# Fitting a nanobody to the C-terminal domain of MdpJ

A mostly helical surface that mixes hydrophobic side chains with arginines and acidic residues poses a double problem: a binder has to cover the nonpolar patches while accommodating the charges beside them. The surface here belongs to the GST C-terminal domain of glutathione S-transferase MdpJ from Emericella nidulans, and the binder is a 125-residue nanobody.

Target sequence: DERSSLRILQWMSFANSDLFPAVGGVFLPRIGQRQIIQQDDGDSLRAMLQRCKYLDEHLKRSRYLVGESITIADFFAASLLMGAFAAFRRSMQERFGALCSWYDGVLEIGWFKKVAGGVPDLGL

Starting nanobody: QVQLVESGGGSVQAGGSLRLSCAASGNIDPLFTMGWFRQGPGKEREGVASIGWYNGKTYYTDSVKGRFTISQDNAKNTIYLQMNSLKPEDTAMYFCAGIFGIPENPLDPSEYDYWGRGTQVTVSS

The two are predicted to dock like this:
């Protein structure tokens, strides 16, 4: 319905405009073989962790980003967090319990659909 | 379930050197931040040096800059403190501390969750 569509759009906007740049700031130098430059800059890491905290607090009160049903917003946000969970799983578990539970659940659904031949096309 | 074990303390004359080690055991990752703290007799615990695992960024209290060097060995989950040109005022119990994440003030002991038992450093004139 209209309210659910607006909430989906809001979370897609958060993922694209807030989460993606923060995660990119952390991992693009590392993935692109750039050396980690010693500068007064935990800024990218702090930004990523702040967005993870925001998501974690929301997910304490909501099963998925929009509500009780998984949407494209969940898959997009989870895909952006794959690097963080791969690199910092222990820190994520220590600090963001609800986010971890949500992430594992979203990936399990996505993996099942991929194995069964039905992974949604998110245009990523 | 993280444990921190310090080693390398001892007695040395002023001008001498010591190297402290701290091994972290347990399930940690590159966001674990570790540092060295010290507490002299009758004084509050103060930050000496810290290092972020992910970015290698180091911080030092002013009184040790140029004399102490913090470093890390990621393969061993260990940090080191090379202490050169030691002075009697460096005498203290030295503690290793750690936290998952990035502290806002890396030299503030109140931001760290995991602590070792400490190792004594005594510098005589």
């Amino acid at each position: 319905d209209e309210r659910s569509s607006l909430r989906i759009l809001q979370w897609m906007s958060f993922a694209n405009s807030d989460l993606f740049p923060a995660v990119g700031g952390v991992f693009l130098p590392r993935i692109g073989q750039r050396q980690i430059i010693q500068q007064d800059d935990g800024d990218s890491l702090r930004a990523m962790l702040q967005r993870c905290k925001y998501l974690d607090e929301h997910l304490k009160r909501s099963r998925y980003l929009v509500g009780e049903s998984i949407t494209i917003a969940d898959f997009f946000a989870a895909s952006l967090l794959m690097g963080a969970f791969a690199a910092f799983r222990r820190s994520m578990q220590e600090r963001f319990g609800a986010l971890c539970s949500w992430y594992d659940g979203v990936l399990e659904i996505g993996w099942f659909k991929k194995v069964a031949g039905g992974v949604p096309d998110l245009g990523l | 379930q993280v444990q921190l074990v310090e080693s390398g303390g001892g007695s040395v004359q002023a001008g001498g050197s010591l190297r402290l080690s701290c091994a972290a055991s347990g399930n940690i990752d590159p966001l674990f931040t570790m540092g060295w703290f010290r507490q002299g007799p009758g004084k509050e615990r103060e930050g000496v040096a810290s290092i972020g695992w992910y970015n290698g960024k180091t911080y030092y209290t002013d009184s040790v800059k140029g004399r102490f060097t913090i470093s890390q060995d990621n393969a061993k989950n260990t940090i080191y403190l090379q202490m050169n040109s030691l002075k009697p005022e460096d005498t203290a119990m030295y503690f290793c501390a750690g936290i998952f994440g990035i502290p806002e003030n890396p030299l503030d002991p109140s931001e760290y969750d995991y602590w070792g038992r400490g190792t004594q450093v005594t510098v005589s004139s």

Residues are numbered sequentially along each chain, without an antibody numbering scheme. All structures and binding effects described here are computed, and none is measured.

At the start, binder N27, D29, P30 and L31 in CDR1 gather around target F88, R90 and S91, with L31 also reaching L45. Y54 in CDR2 lies against target V26, R30, L45 and F88. In CDR3, F100 rests on target R90, S91 and E94, I102 meets L45 and R46, and Y114 hydrogen-bonds to E94. Each round mutates the running best and is compared with it.

## Round 1: N27M and Y54D

Together, N27M and Y54D are predicted to be neutral, so the starting design stays the running best. M27 keeps the backbone hydrogen bond to target R90 but no longer rests against it. The short, charged D54 gives up the tyrosine's packing and its hydrogen bond to the target V26 backbone, and only grazes target D41. The pose shifts, and binder D29 loses its packing against R90. These losses do not explain the unchanged outcome.

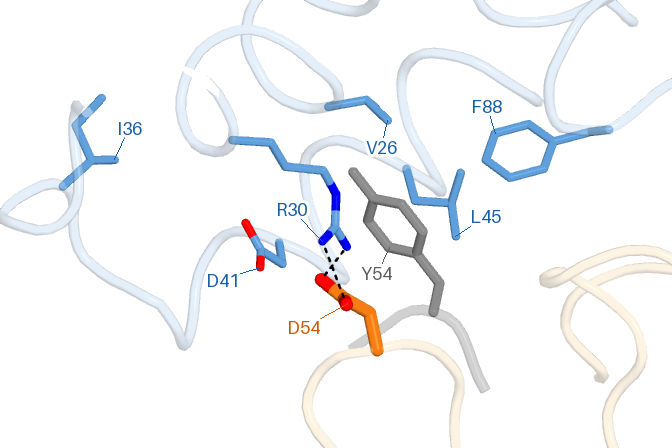
Y54D beside target V26, R30, D41, L45 and F88, with the old side chain gray, the new one orange and target residues blue. Dashes in these pictures mark polar contacts in a single prediction; the description keeps to bonds found in a majority of the models.

## Round 2: N27S, F100I and P103N

N27S, F100I and P103N are predicted to destabilize the complex severely and are discarded. The variant cannot be placed reliably, so only the old contacts are known: N27 met target R90, F100 covered R90, S91 and E94, and P103 brushed R46. Losing the flat ring at 100 may matter, but the mutations cannot be separated.

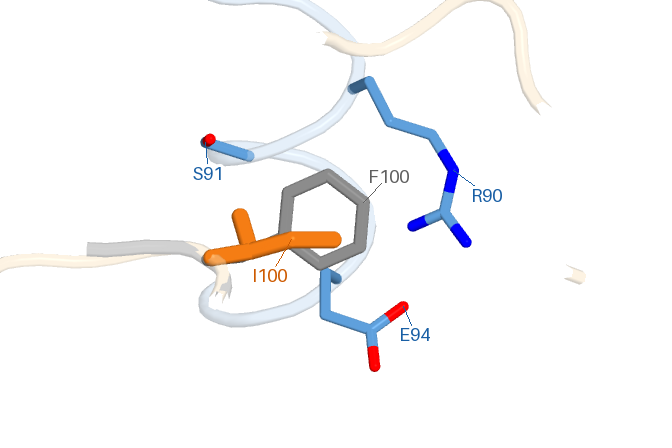
F100I, overlaid on the earlier design's pose, with target R90, S91 and E94.

## Round 3: F100Y

On its own, F100Y is predicted to be deleterious and is not kept. No dependable binding mode emerges. Tyrosine adds only a hydroxyl to the ring that lay against target R90, S91 and E94, which suggests that this spot has little room for extra length or a buried polar group.

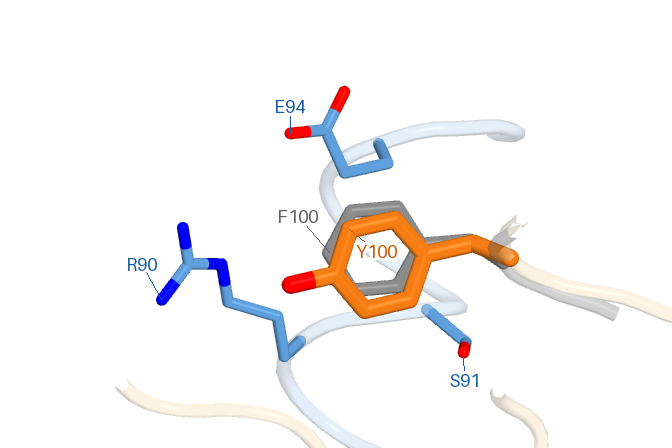
F100Y with target R90, S91 and E94.

## Round 4: L31F, Y59F and Y114S

The combination of L31F, Y59F and Y114S is predicted to be strongly deleterious, and the running best stands. The variant's placement is uncertain. L31 sat among target L45, F88 and S91, where a ring might be too bulky, and serine is probably too short to replace the Y114 hydrogen bond to target E94. Y59, in CDR2, had no lasting contact. No single mutation can be blamed.

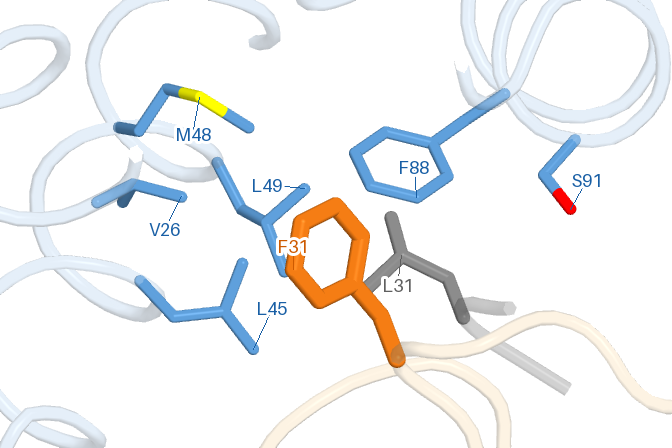
L31F among target residues including L45, F88 and S91.

## Round 5: N27E

N27E is predicted to be neutral and is set aside. An acid might be expected to pair with target R90, but E27 only skims it and loses the asparagine's backbone hydrogen bond. Binder Y54 also loses its bond to the target V26 backbone. Neither bond appears decisive.

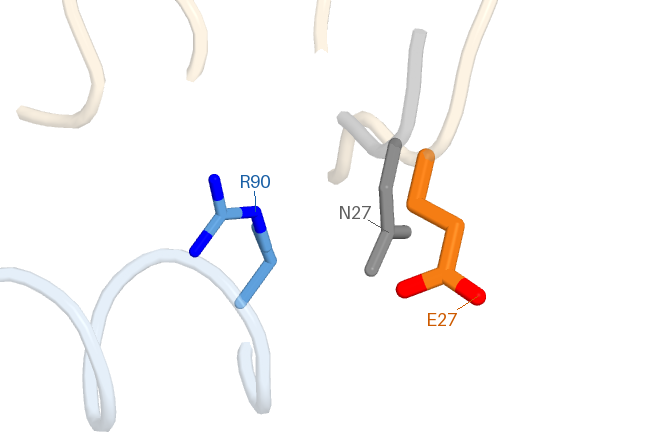
N27E next to target R90.

## Round 6: I102L

I102L is predicted to stabilize the complex and gives a new running best. Leucine keeps the isoleucine's contacts with target L45 and R46 and adds L49. The two side chains are isomers, but leucine branches farther from the backbone, which probably lets it fit this hydrophobic stretch of helix more fully.

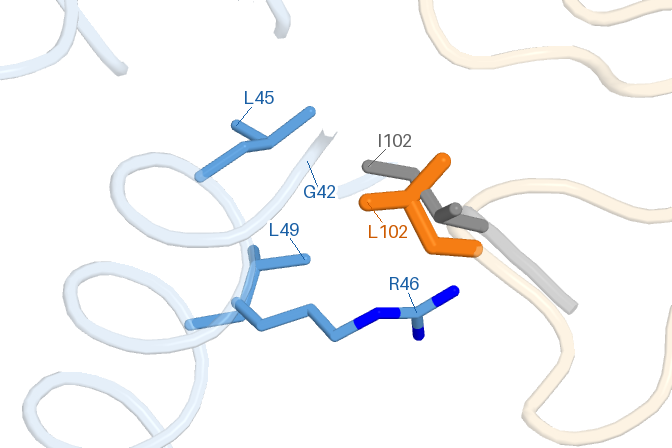
L102 replacing isoleucine near target L45, R46 and L49.

## Round 7: N27D

The predicted effect of N27D is neutral, so N27 stays. Aspartate trades the backbone hydrogen bond to target R90 for simple contact with that residue. Like glutamate, it forms no salt bridge, so a nearby opposite charge seems insufficient to give a gain.

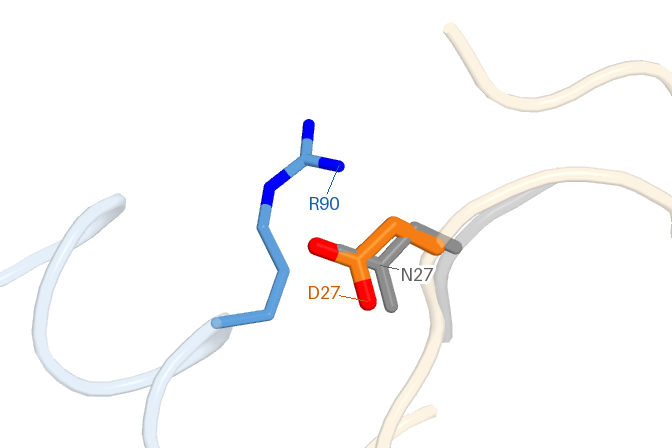
N27D next to target R90.

## Round 8: G52R and G101F

Paired, G52R and G101F are predicted to destabilize the complex and are not carried forward. In CDR2, R52 just reaches target G42, where glycine had no stable contact. In CDR3, G101 only brushed target S91 and R95, whereas F101 lies against L49, R95 and F96. Binder D29 loses its packing against target R90. The added bulk may disturb neighboring residues, though either mutation could be responsible.

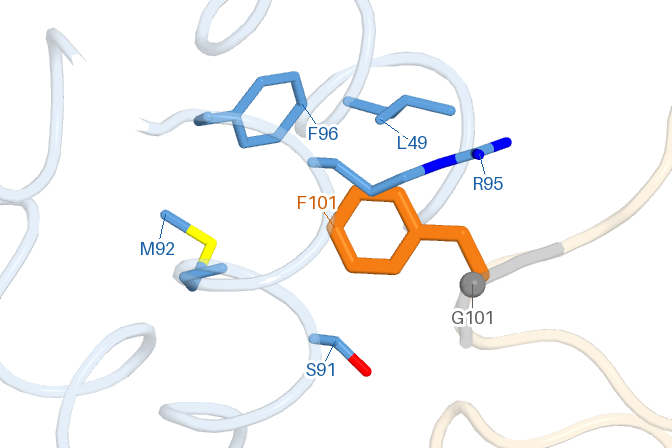
G101F with target L49, S91, M92, R95 and F96.

## Round 9: L31G

A large destabilization of the complex is predicted for L31G, which is dropped. The model finds no trustworthy arrangement of the two proteins. Glycine removes the side chain that covered target L45, F88 and S91, and in this background it probably leaves a hydrophobic gap unfilled.

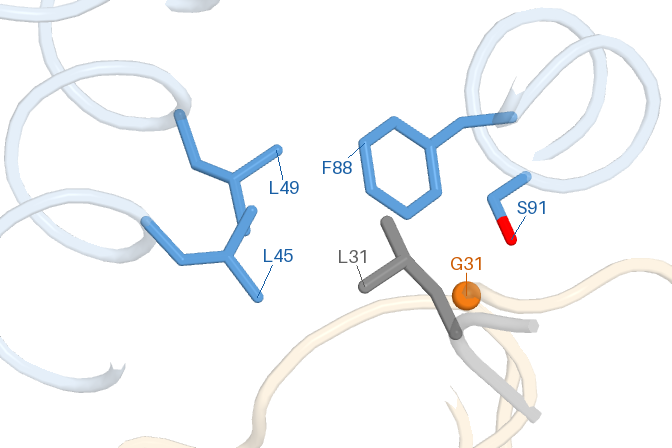
L31G near target L45, L49, F88 and S91.

## Round 10: L31F, N55H and G101I

L31F, N55H and G101I together are predicted to be highly deleterious, leaving the running best unchanged. The new contacts cannot be assigned with confidence. Previously, L31 met target L45, F88 and S91, N55 in CDR2 grazed Q38, D41 and G42, and G101 grazed S91 and R95. Positions 31 and 101 both face S91, so enlarging both may crowd them, but this is not isolated from N55H.

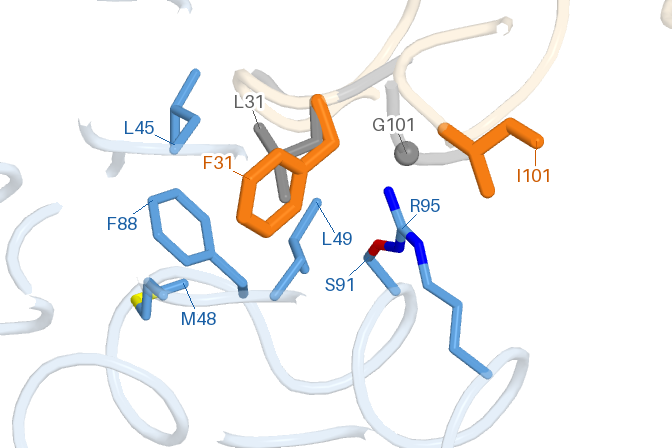
L31F and G101I with target residues including L45, F88, S91 and R95.

## Round 11: K57R

K57R is predicted to make no real difference and is not adopted. This CDR2 lysine had no persistent contact, and arginine makes only a glancing one with target G42. The charge is conserved and gains no partner, which fits the result.

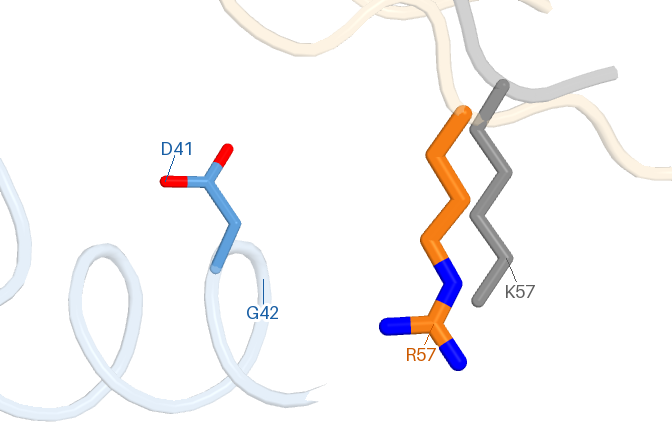
K57R near target D41 and G42.

## Round 12: N27Q and F100L

With N27Q and F100L, the complex is predicted to be greatly destabilized, and neither is kept. No credible pose shows what replaces the N27 backbone bond to target R90 or the F100 contacts with R90, S91 and E94. Position 27 has tolerated other changes, while every variant lacking F100 has fared worse. Suspicion therefore falls on F100L, without proof.

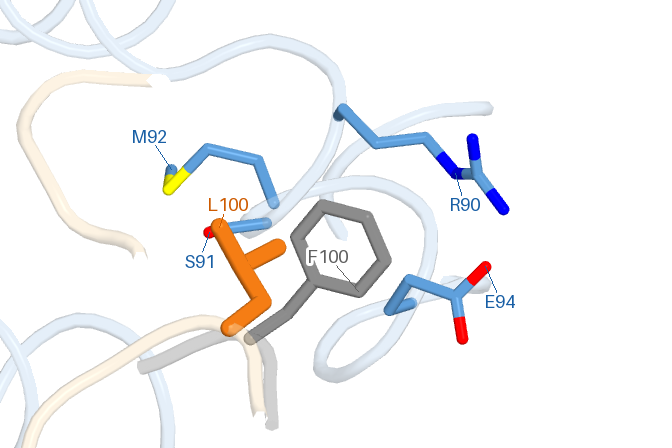
F100L, overlaid on the earlier design's pose, with target R90, S91, M92 and E94.

## Round 13: N55D

N55D comes out neutral in the prediction, so asparagine remains. N55 brushed target Q38, D41 and G42, while D55 brushes only G42. The position seems too peripheral for the added charge to matter.

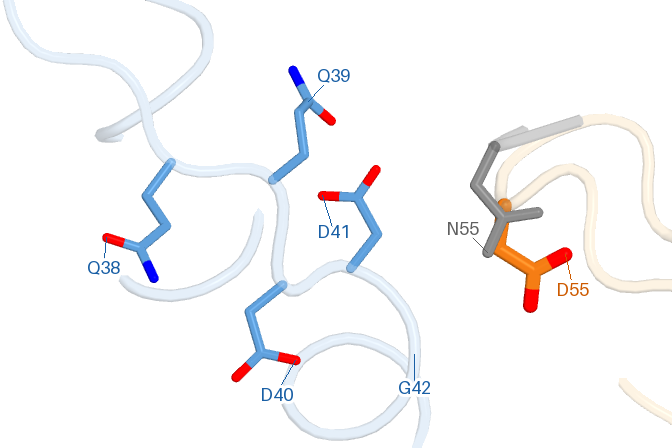
N55D beside the target stretch from Q38 to G42.

## Round 14: L31G, G52R and G101F

Combined, L31G, G52R and G101F are predicted to be beneficial, and this variant becomes the running best. G31 keeps only faint contact with target F88 and S91, both of which leucine covered. F101, replacing a glycine that hardly met the target, now nestles against L49, F88, S91, M92, R95 and F96. R52 comes close to target R46, a potentially repulsive pairing. Elsewhere, binder P30 gains contact with target L124, F100 forms a backbone hydrogen bond with R95, and E104 forms a salt bridge with R46.

This variant differs from round 8 only by L31G, the mutation that was so costly in round 9. With leucine gone, F101 additionally reaches F88, S91 and M92. The likely explanation is that positions 31 and 101 compete for space: glycine makes room for the ring, and the ring fills the gap. G52R is never tested separately from G101F, so its share is unknown.

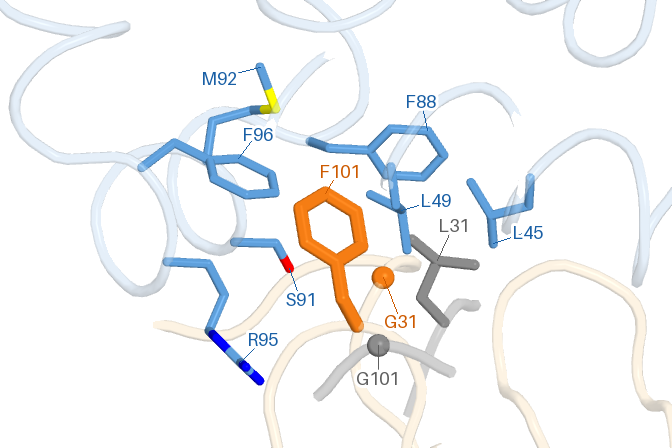
G101F and L31G with target L45, L49, F88, S91, M92, R95 and F96.

## Round 15: Y54F and Y59L

Y54F with Y59L is predicted to stabilize the complex, and both enter the running best. Without the hydroxyl, F54 loses the hydrogen bond to the target V26 backbone, along with contacts to D41 and L45. It stays against V26 and F88 and now meets R30, with a backbone hydrogen bond as well. L59, like the tyrosine, makes no lasting contact. Binder R52 and K57 both gain salt bridges to target D43, while Y114 loses its bond to E94. A resettling of CDR2 may explain the gain, but neither mutation can take sole credit.

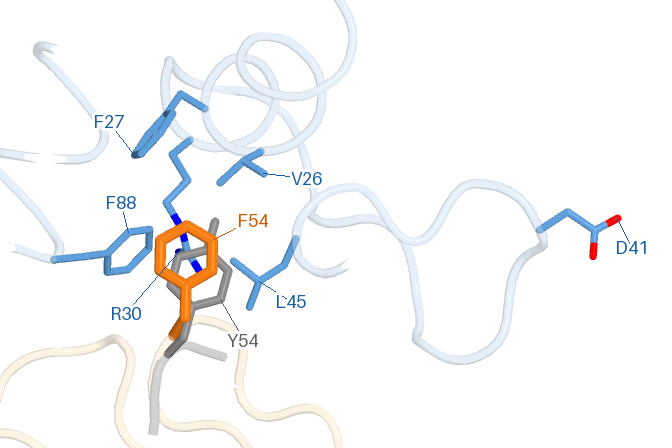
Y54F with target V26, R30, D41, L45 and F88.

## The resulting design

The best design overall carries L31G, G52R, Y54F, Y59L, G101F and I102L. It is predicted to be far better than the start, with moderate confidence in the modelled interface.

Final sequence: QVQLVESGGGSVQAGGSLRLSCAASGNIDPGFTMGWFRQGPGKEREGVASIRWFNGKTLYTDSVKGRFTISQDNAKNTIYLQMNSLKPEDTAMYFCAGIFFLPENPLDPSEYDYWGRGTQVTVSS

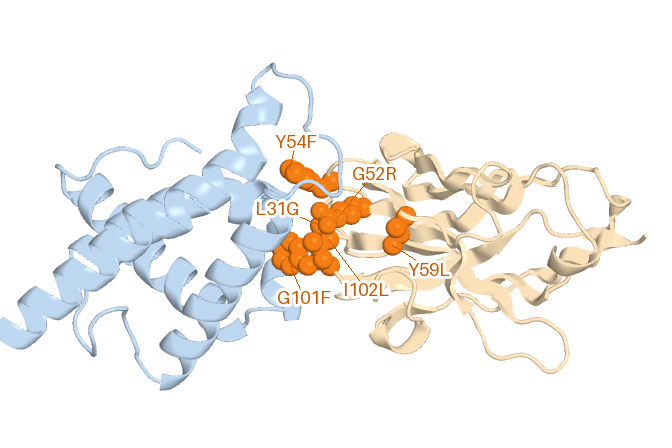
The whole final complex, with the target pale blue, the binder pale orange and side chains that differ from the start as orange spheres.

## What this target favors

The predictions favor a hydrophobic center supplied by CDR3: phenylalanine at 100 against target R90, S91 and E94, phenylalanine at 101 among L49, F88, M92, R95 and F96, and leucine at 102 on L45, R46 and L49. The ring at 101 is favored when position 31 is glycine. Binder F54 covers target V26, R30 and F88, although a variant with aspartate there was tolerated.

Polar contacts surround this center. Binder D29, never varied, hydrogen-bonds to target S91 and the backbone of R89 to S91. Binder R52 and K57 pair with target D43, and E104 pairs with R46. Like charges remain close, with binder R52 near target R46 and binder D113 near target E94.

The predictions argue against replacing F100, even with tyrosine, against bulky side chains at both 31 and 101, and against emptying position 31 with nothing to fill its space. Acids at 27 or 55, or arginine in place of K57, bring no predicted gain where tested.